Researcher: The target is a bacterial type II toxin-antitoxin system VapC family toxin, possibly just one domain of it.

Target sequence: MKRCTLDTNIISAFLKKDLRVVRRVSDCLEYFDRLTINIISYYEILRGLKELGNEEKLRKFEEFVQENELVSIRKETVVKAAEIYAYLKKQGNLIEDADILMASIAIVEDLVLITNNIKHFERIEGLATENWLED

Starting minibinder: QQQTEEEEEMERELRKLERKKKLLLYILDIFQDVIKFFEKGDGDDDDPEEKKELKEFKALAKALEELLKRPEKEEEELREEERERQQQ

Backbone model:
Amino acid sequence: MKRCTLDTNIISAFLKKDLRVVRRVSDCLEYFDRLTINIISYYEILRGLKELGNEEKLRKFEEFVQENELVSIRKETVVKAAEIYAYLKKQGNLIEDADILMASIAIVEDLVLITNNIKHFERIEGLATENWLED
Amino acid sequence: QQQTEEEEEMERELRKLERKKKLLLYILDIFQDVIKFFEKGDGDDDDPEEKKELKEFKALAKALEELLKRPEKEEEELREEERERQQQ
Repeated sequence: MKRCTLDTNIISAFLKKDLRVVRRVSDCLEYFDRLTINIISYYEILRGLKELGNEEKLRKFEEFVQENELVSIRKETVVKAAEIYAYLKKQGNLIEDADILMASIAIVEDLVLITNNIKHFERIEGLATENWLED
Repeated sequence: QQQTEEEEEMERELRKLERKKKLLLYILDIFQDVIKFFEKGDGDDDDPEEKKELKEFKALAKALEELLKRPEKEEEELREEERERQQQ
């Protein structure tokens, strides 16, 4: 089994106790000691929680992140993201920067990207994806 | 000084095991809440779809309980190794 990272929507579904996602996380923990959270998904959830202003949810989210691995952006990630951007723009299939960076983290760190938005990512060569919200 | 480095490494390993246990317990609690909901909510044991879902979540909870035994066993083994080392 290959280590994975969850996109923003999948992390949100896990925190809302979506049983499909929770079950898949429990399966991963047979092989890994922690989840791997990418810095882009962390940012997107964090900004939403700060906008909401609910300190209890924010504290619980920070605790969740602290108990897991957080992977960030390094120079190699940025180079890969620029390559993906140029490729997708030339094809007329450009996606948002957050998605490009998230895909780049997954590629550079050798992670499977878990997303319910397979179509956004299907044109990115070298990216492995899975959808945990489909039956 | 070497003993101190070994103690620090053991503490890191114990902390990793503690994190894994916390995450597993969080998930187990979710499955147990679902089980309580089905057993408490309607009391209609004749609904075959509800009965199937309850059986599935009970199996998931049991599998997580078994999975919890691994980091608990590893933690006990590390503590036993430390006790033996300190007796030398």

Modeller: Every structure and outcome here comes from a computational prediction, not from an experiment.

Researcher: A colleague expects D33E, in the binder's first helix, to bind more poorly than the starting design. Is that so?

Modeller: No, predicted binding is comparable. Neither aspartate nor the longer glutamate makes a lasting contact with the target, and the charge is unchanged. Binder L64 loses its contact with target S26 at no evident cost. The starting design remains the incumbent.

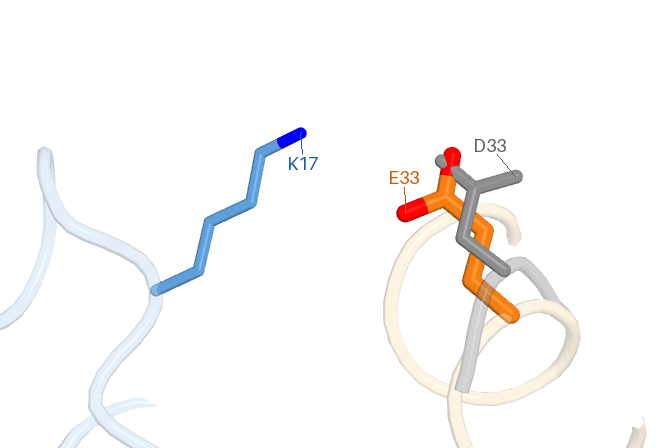
Binder D33E near target K17, with the old side chain in gray, the new one in orange and target residues in blue. The close-ups each come from a single predicted structure, whose polar contacts are dashed; some don't hold up in repeat predictions, and the text doesn't count them.

Researcher: Is K16M, in the same helix, bad news for binding?

Modeller: It is neither good nor bad in the prediction. The lysine has no stable partner, while methionine rests against target R34. That added contact apparently contributes little, and K16 stays.

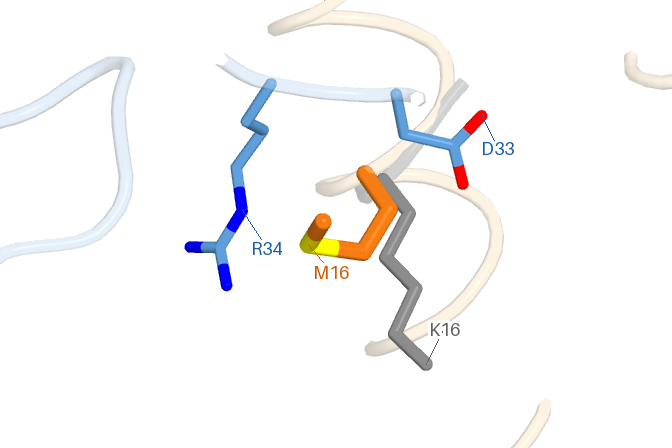
Binder K16M with target D33 and R34.

Researcher: How would you rate Y26I, also in the first helix: positive, negative or null for affinity?

Modeller: Negative, as predicted. The tyrosine lies against target F14, and with isoleucine there the binder has no reliably modelled placement. A short, branched side chain probably cannot replace the broad aromatic surface that meets F14. The tyrosine is kept.

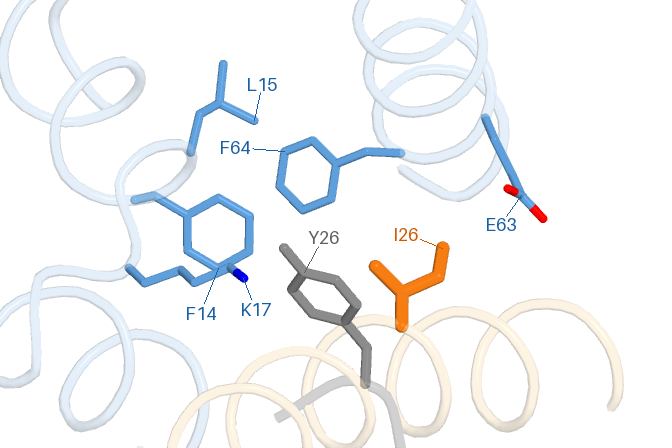
Binder Y26I with target F14, L15, K17, E63 and F64.

Researcher: Does the variant combining I30V and F31Y, further along that helix, bind more poorly than the incumbent?

Modeller: No, it is predicted to bind about as well. Valine keeps the isoleucine's contacts with target K17 and V22, and tyrosine sits on V22 as phenylalanine does. Binder L64 again loses touch with target S26. The patch seems to accept this conservative pair, but neither substitution is adopted.

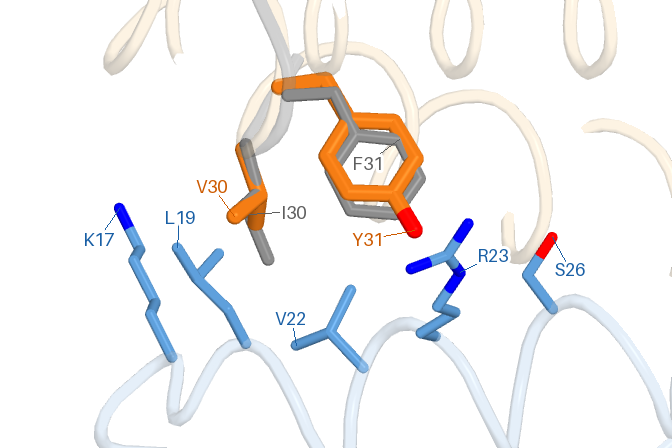
Binder I30V and F31Y with target K17, L19, V22, R23 and S26.

Researcher: Would F57M, in the second helix, hurt binding?

Modeller: The prediction shows neither harm nor benefit. Both side chains touch target L19, which suggests that a flexible nonpolar chain serves as well as a ring here. The incumbent stands.

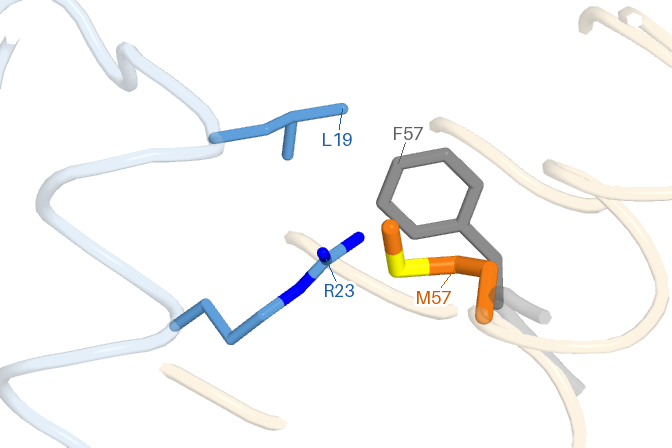
Binder F57M with target L19 and R23.

Researcher: What is your rating for R19N together with L23M, both in the first helix?

Modeller: Strongly positive for predicted affinity. Binder L23 touches only target L29, whereas methionine reaches F14, L29, L35 and F64. Its long, flexible chain plausibly fits that hydrophobic cluster better. Asparagine at 19 keeps the contact with target E67 and removes a positive charge close to target R34, which may relieve repulsion. Binder K22 loses its salt bridge to E67, yet the variant comes out far ahead.

The substitutions arrive together, so neither can take the credit alone. Both enter the new incumbent.

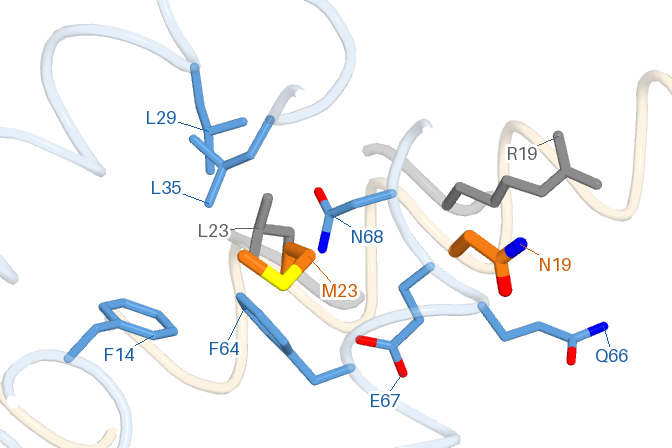
Binder R19N and L23M with target F14, L29, L35, F64, Q66, E67 and N68.

Researcher: Is it true that I27V, one helical turn from M23, weakens binding?

Modeller: Yes, the modelled binding is weaker. Isoleucine touches target F14, V22, V25 and S26, while valine retains only V22. Removing a single carbon probably leaves this largely hydrophobic patch underfilled. I27 stays.

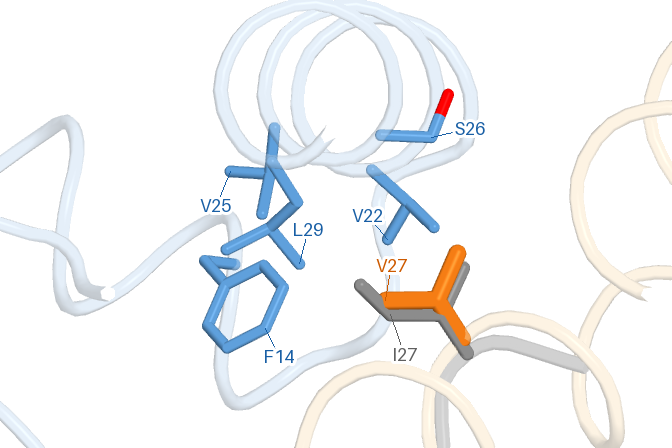
Binder I27V with target F14, V22, V25, S26 and L29.

Researcher: Is K20R, in the first helix, bad news?

Modeller: No, it is good news for predicted binding. Lysine already touches target D33 and forms a salt bridge with it. Arginine preserves both interactions and adds a hydrogen bond to the backbone of target L29, presumably because its guanidinium group can serve several acceptors at once. Binder N19 also gains a hydrogen bond to the backbone of target Q66. R20 joins the incumbent.

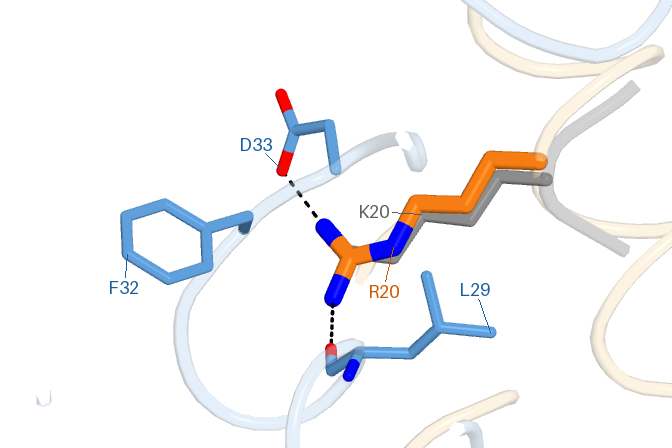
Binder K20R with target L29, F32 and D33.

Researcher: Positive, negative or null for V34A, later in that helix?

Modeller: Null, by the prediction. Alanine still reaches target L19, so the valine's extra bulk seems dispensable. The hydrogen bond from binder N19 to target Q66 disappears without a clear penalty, which argues against giving it much weight. Valine is retained.

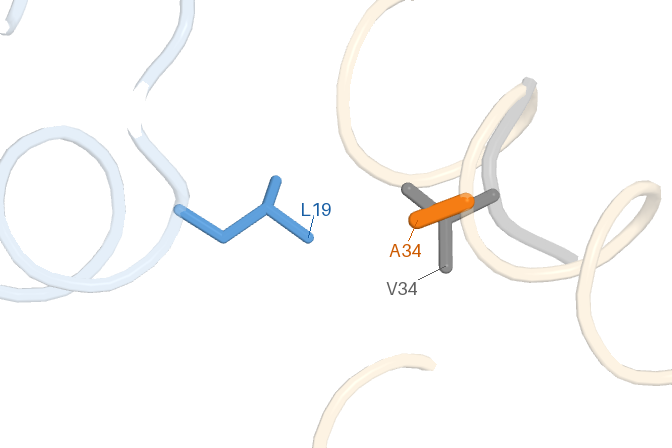
Binder V34A with target L19.

Researcher: My colleague thinks L67F, in the second helix, binds more poorly than the incumbent. Do you agree?

Modeller: Yes, predicted binding is much poorer. Both leucine and phenylalanine lie against target E30, but the contacts shift elsewhere. Binder R20 loses its salt bridge to target D33 and gains a hydrogen bond to the backbone of E30, while binder N19 loses its bond to target Q66. The larger, rigid ring may disturb how the binder sits, though that is an inference. L67 stays.

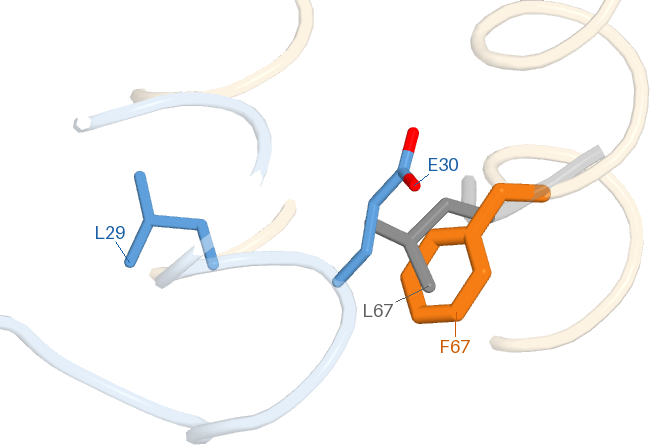
Binder L67F with target L29 and E30.

Researcher: Is pairing F37E with G41K, toward the end of the first helix, bad for binding?

Modeller: It makes little predicted difference. Neither position engages the target consistently before or after, so the new charges presumably have nothing there to attract or repel. The pair is not carried forward.

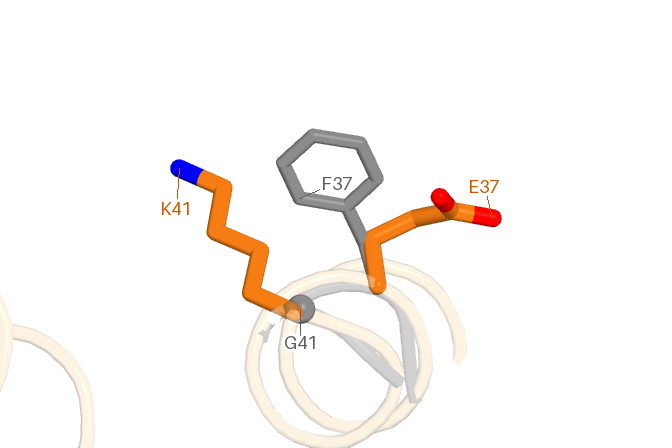
Binder F37E and G41K, with no target residue near enough to be drawn.

Researcher: How do you rate K22G, back in the middle of that helix?

Modeller: Strongly negative for computed affinity. The lysine rests against target E67, although their salt bridge is already absent from the incumbent. With glycine, no dependable bound arrangement emerges. Glycine removes the side chain and also tends to destabilize helices, and either effect could be responsible. K22 is kept.

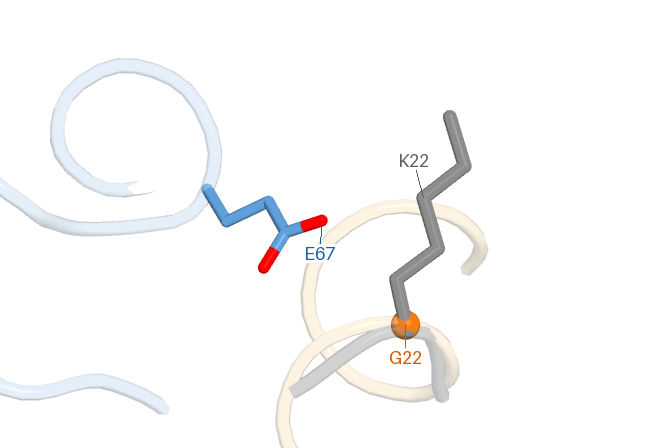
Binder K22G with target E67.

Researcher: Returning to binder position 16, does K16R bind less well than the incumbent?

Modeller: No, the two are comparable in the prediction. In this incumbent the lysine sits near the like-charged target R34, while arginine just grazes target D33. With methionine also neutral earlier, this looks like a tolerant edge position. Lysine remains.

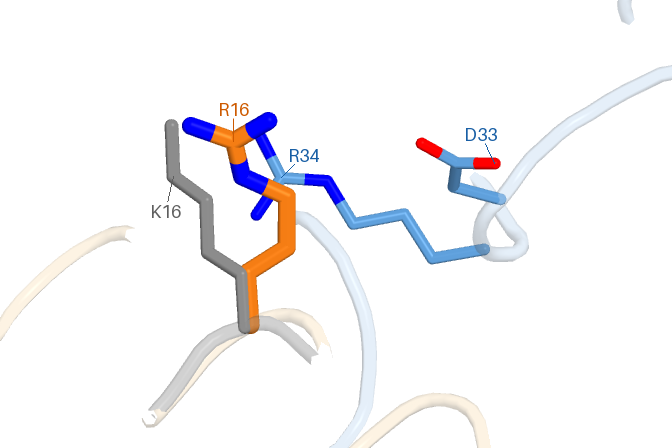
Binder K16R with target D33 and R34.

Researcher: Is L17N combined with Y26F, both in the first helix, bad news?

Modeller: Yes, very bad news for predicted binding. In the incumbent, L17 has no persistent target contact and Y26 meets target F14. The variant cannot be placed on the target with confidence. The tyrosine's hydroxyl may matter, or asparagine, a poor helix former, may unsettle the binder's fold. Neither substitution appears alone, so the cause is unresolved and both are dropped.

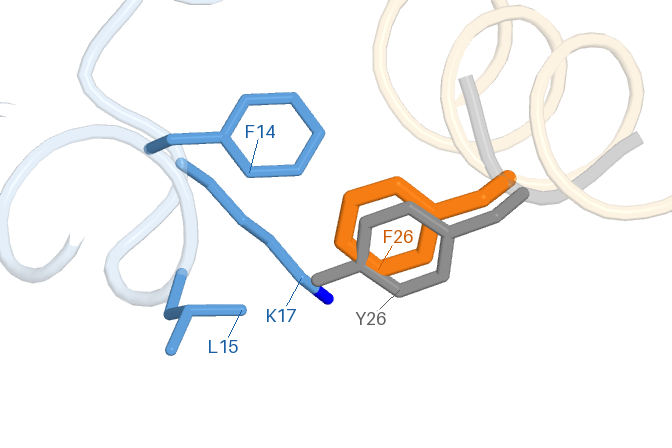
Binder Y26F with target F14, L15 and K17.

Researcher: What rating does A63L get, in the second helix?

Modeller: Null for predicted affinity. Alanine only brushes target E30, and leucine makes fuller contact with it. More nonpolar surface against a charged residue probably offers little, and alanine stays.

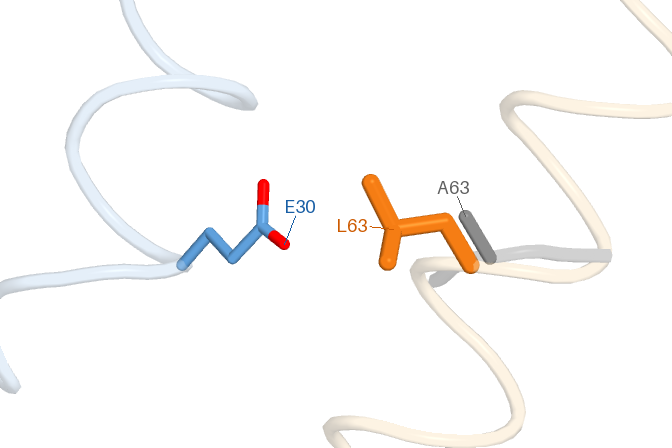
Binder A63L with target E30.

Researcher: Is the L64V variant, at the next position, a poorer binder than the incumbent?

Modeller: No, it is predicted to bind more strongly. Leucine and valine both make only glancing contact with target S26, so the contacts do not explain the gain. V64 enters the incumbent.

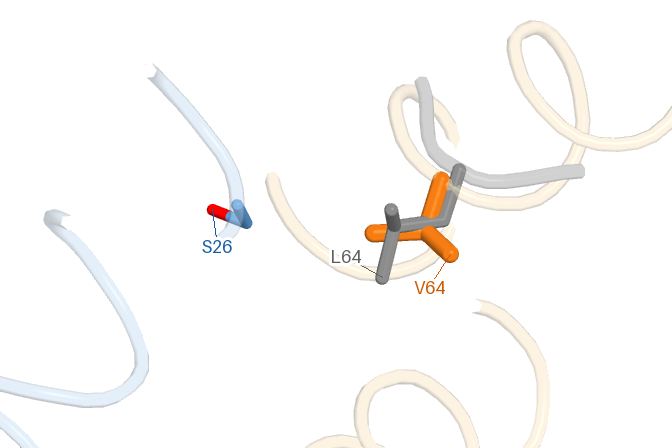
Binder L64V with target S26.

Researcher: Which design is best overall?

Modeller: The one carrying R19N, K20R, L23M and L64V. Its predicted binding is far better than the starting design's, and its interface is modelled with confidence.

Final sequence: QQQTEEEEEMERELRKLENRKKMLLYILDIFQDVIKFFEKGDGDDDDPEEKKELKEFKALAKAVEELLKRPEKEEEELREEERERQQQ

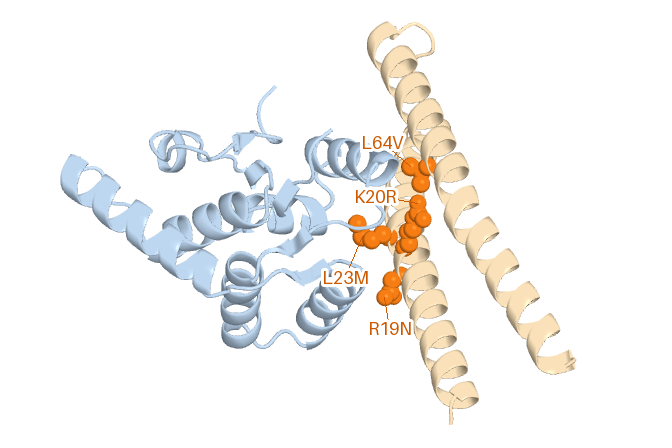
The final complex, with the target in pale blue, the binder in pale orange and the side chains that differ from the start as orange spheres.

Researcher: What does this target want from a binder?

Modeller: The predictions favor a first helix that covers the target's hydrophobic patch with well-fitted side chains. Binder M23 reaches target F14, L29, L35 and F64, Y26 meets F14 and K17, and I27 spans F14, V22 and S26. That suggests a long, flexible nonpolar residue at 23, tyrosine at 26 and the full bulk of isoleucine at 27. Binder positions 30, 31, 34 and 57, around target V22 and L19, accept the similar replacements tried.

Around that core, the predictions favor arginine at binder position 20 to pair with target D33, lysine at 22 against target E67, and neutral asparagine at 19, whose benefit is not separated from that of M23. In the binder's second helix they favor leucine at 67 against target E30 and, for unclear reasons, valine at 64. Binder R70 also hydrogen-bonds to the E30 backbone in the final model, though no variant probes it.

They disfavor isoleucine at binder position 26, valine at 27, glycine at 22, phenylalanine at 67 and L17N combined with Y26F. The substitutions tried at binder positions 16, 33, 37, 41 and 63 bring no predicted gain, even where they add a contact.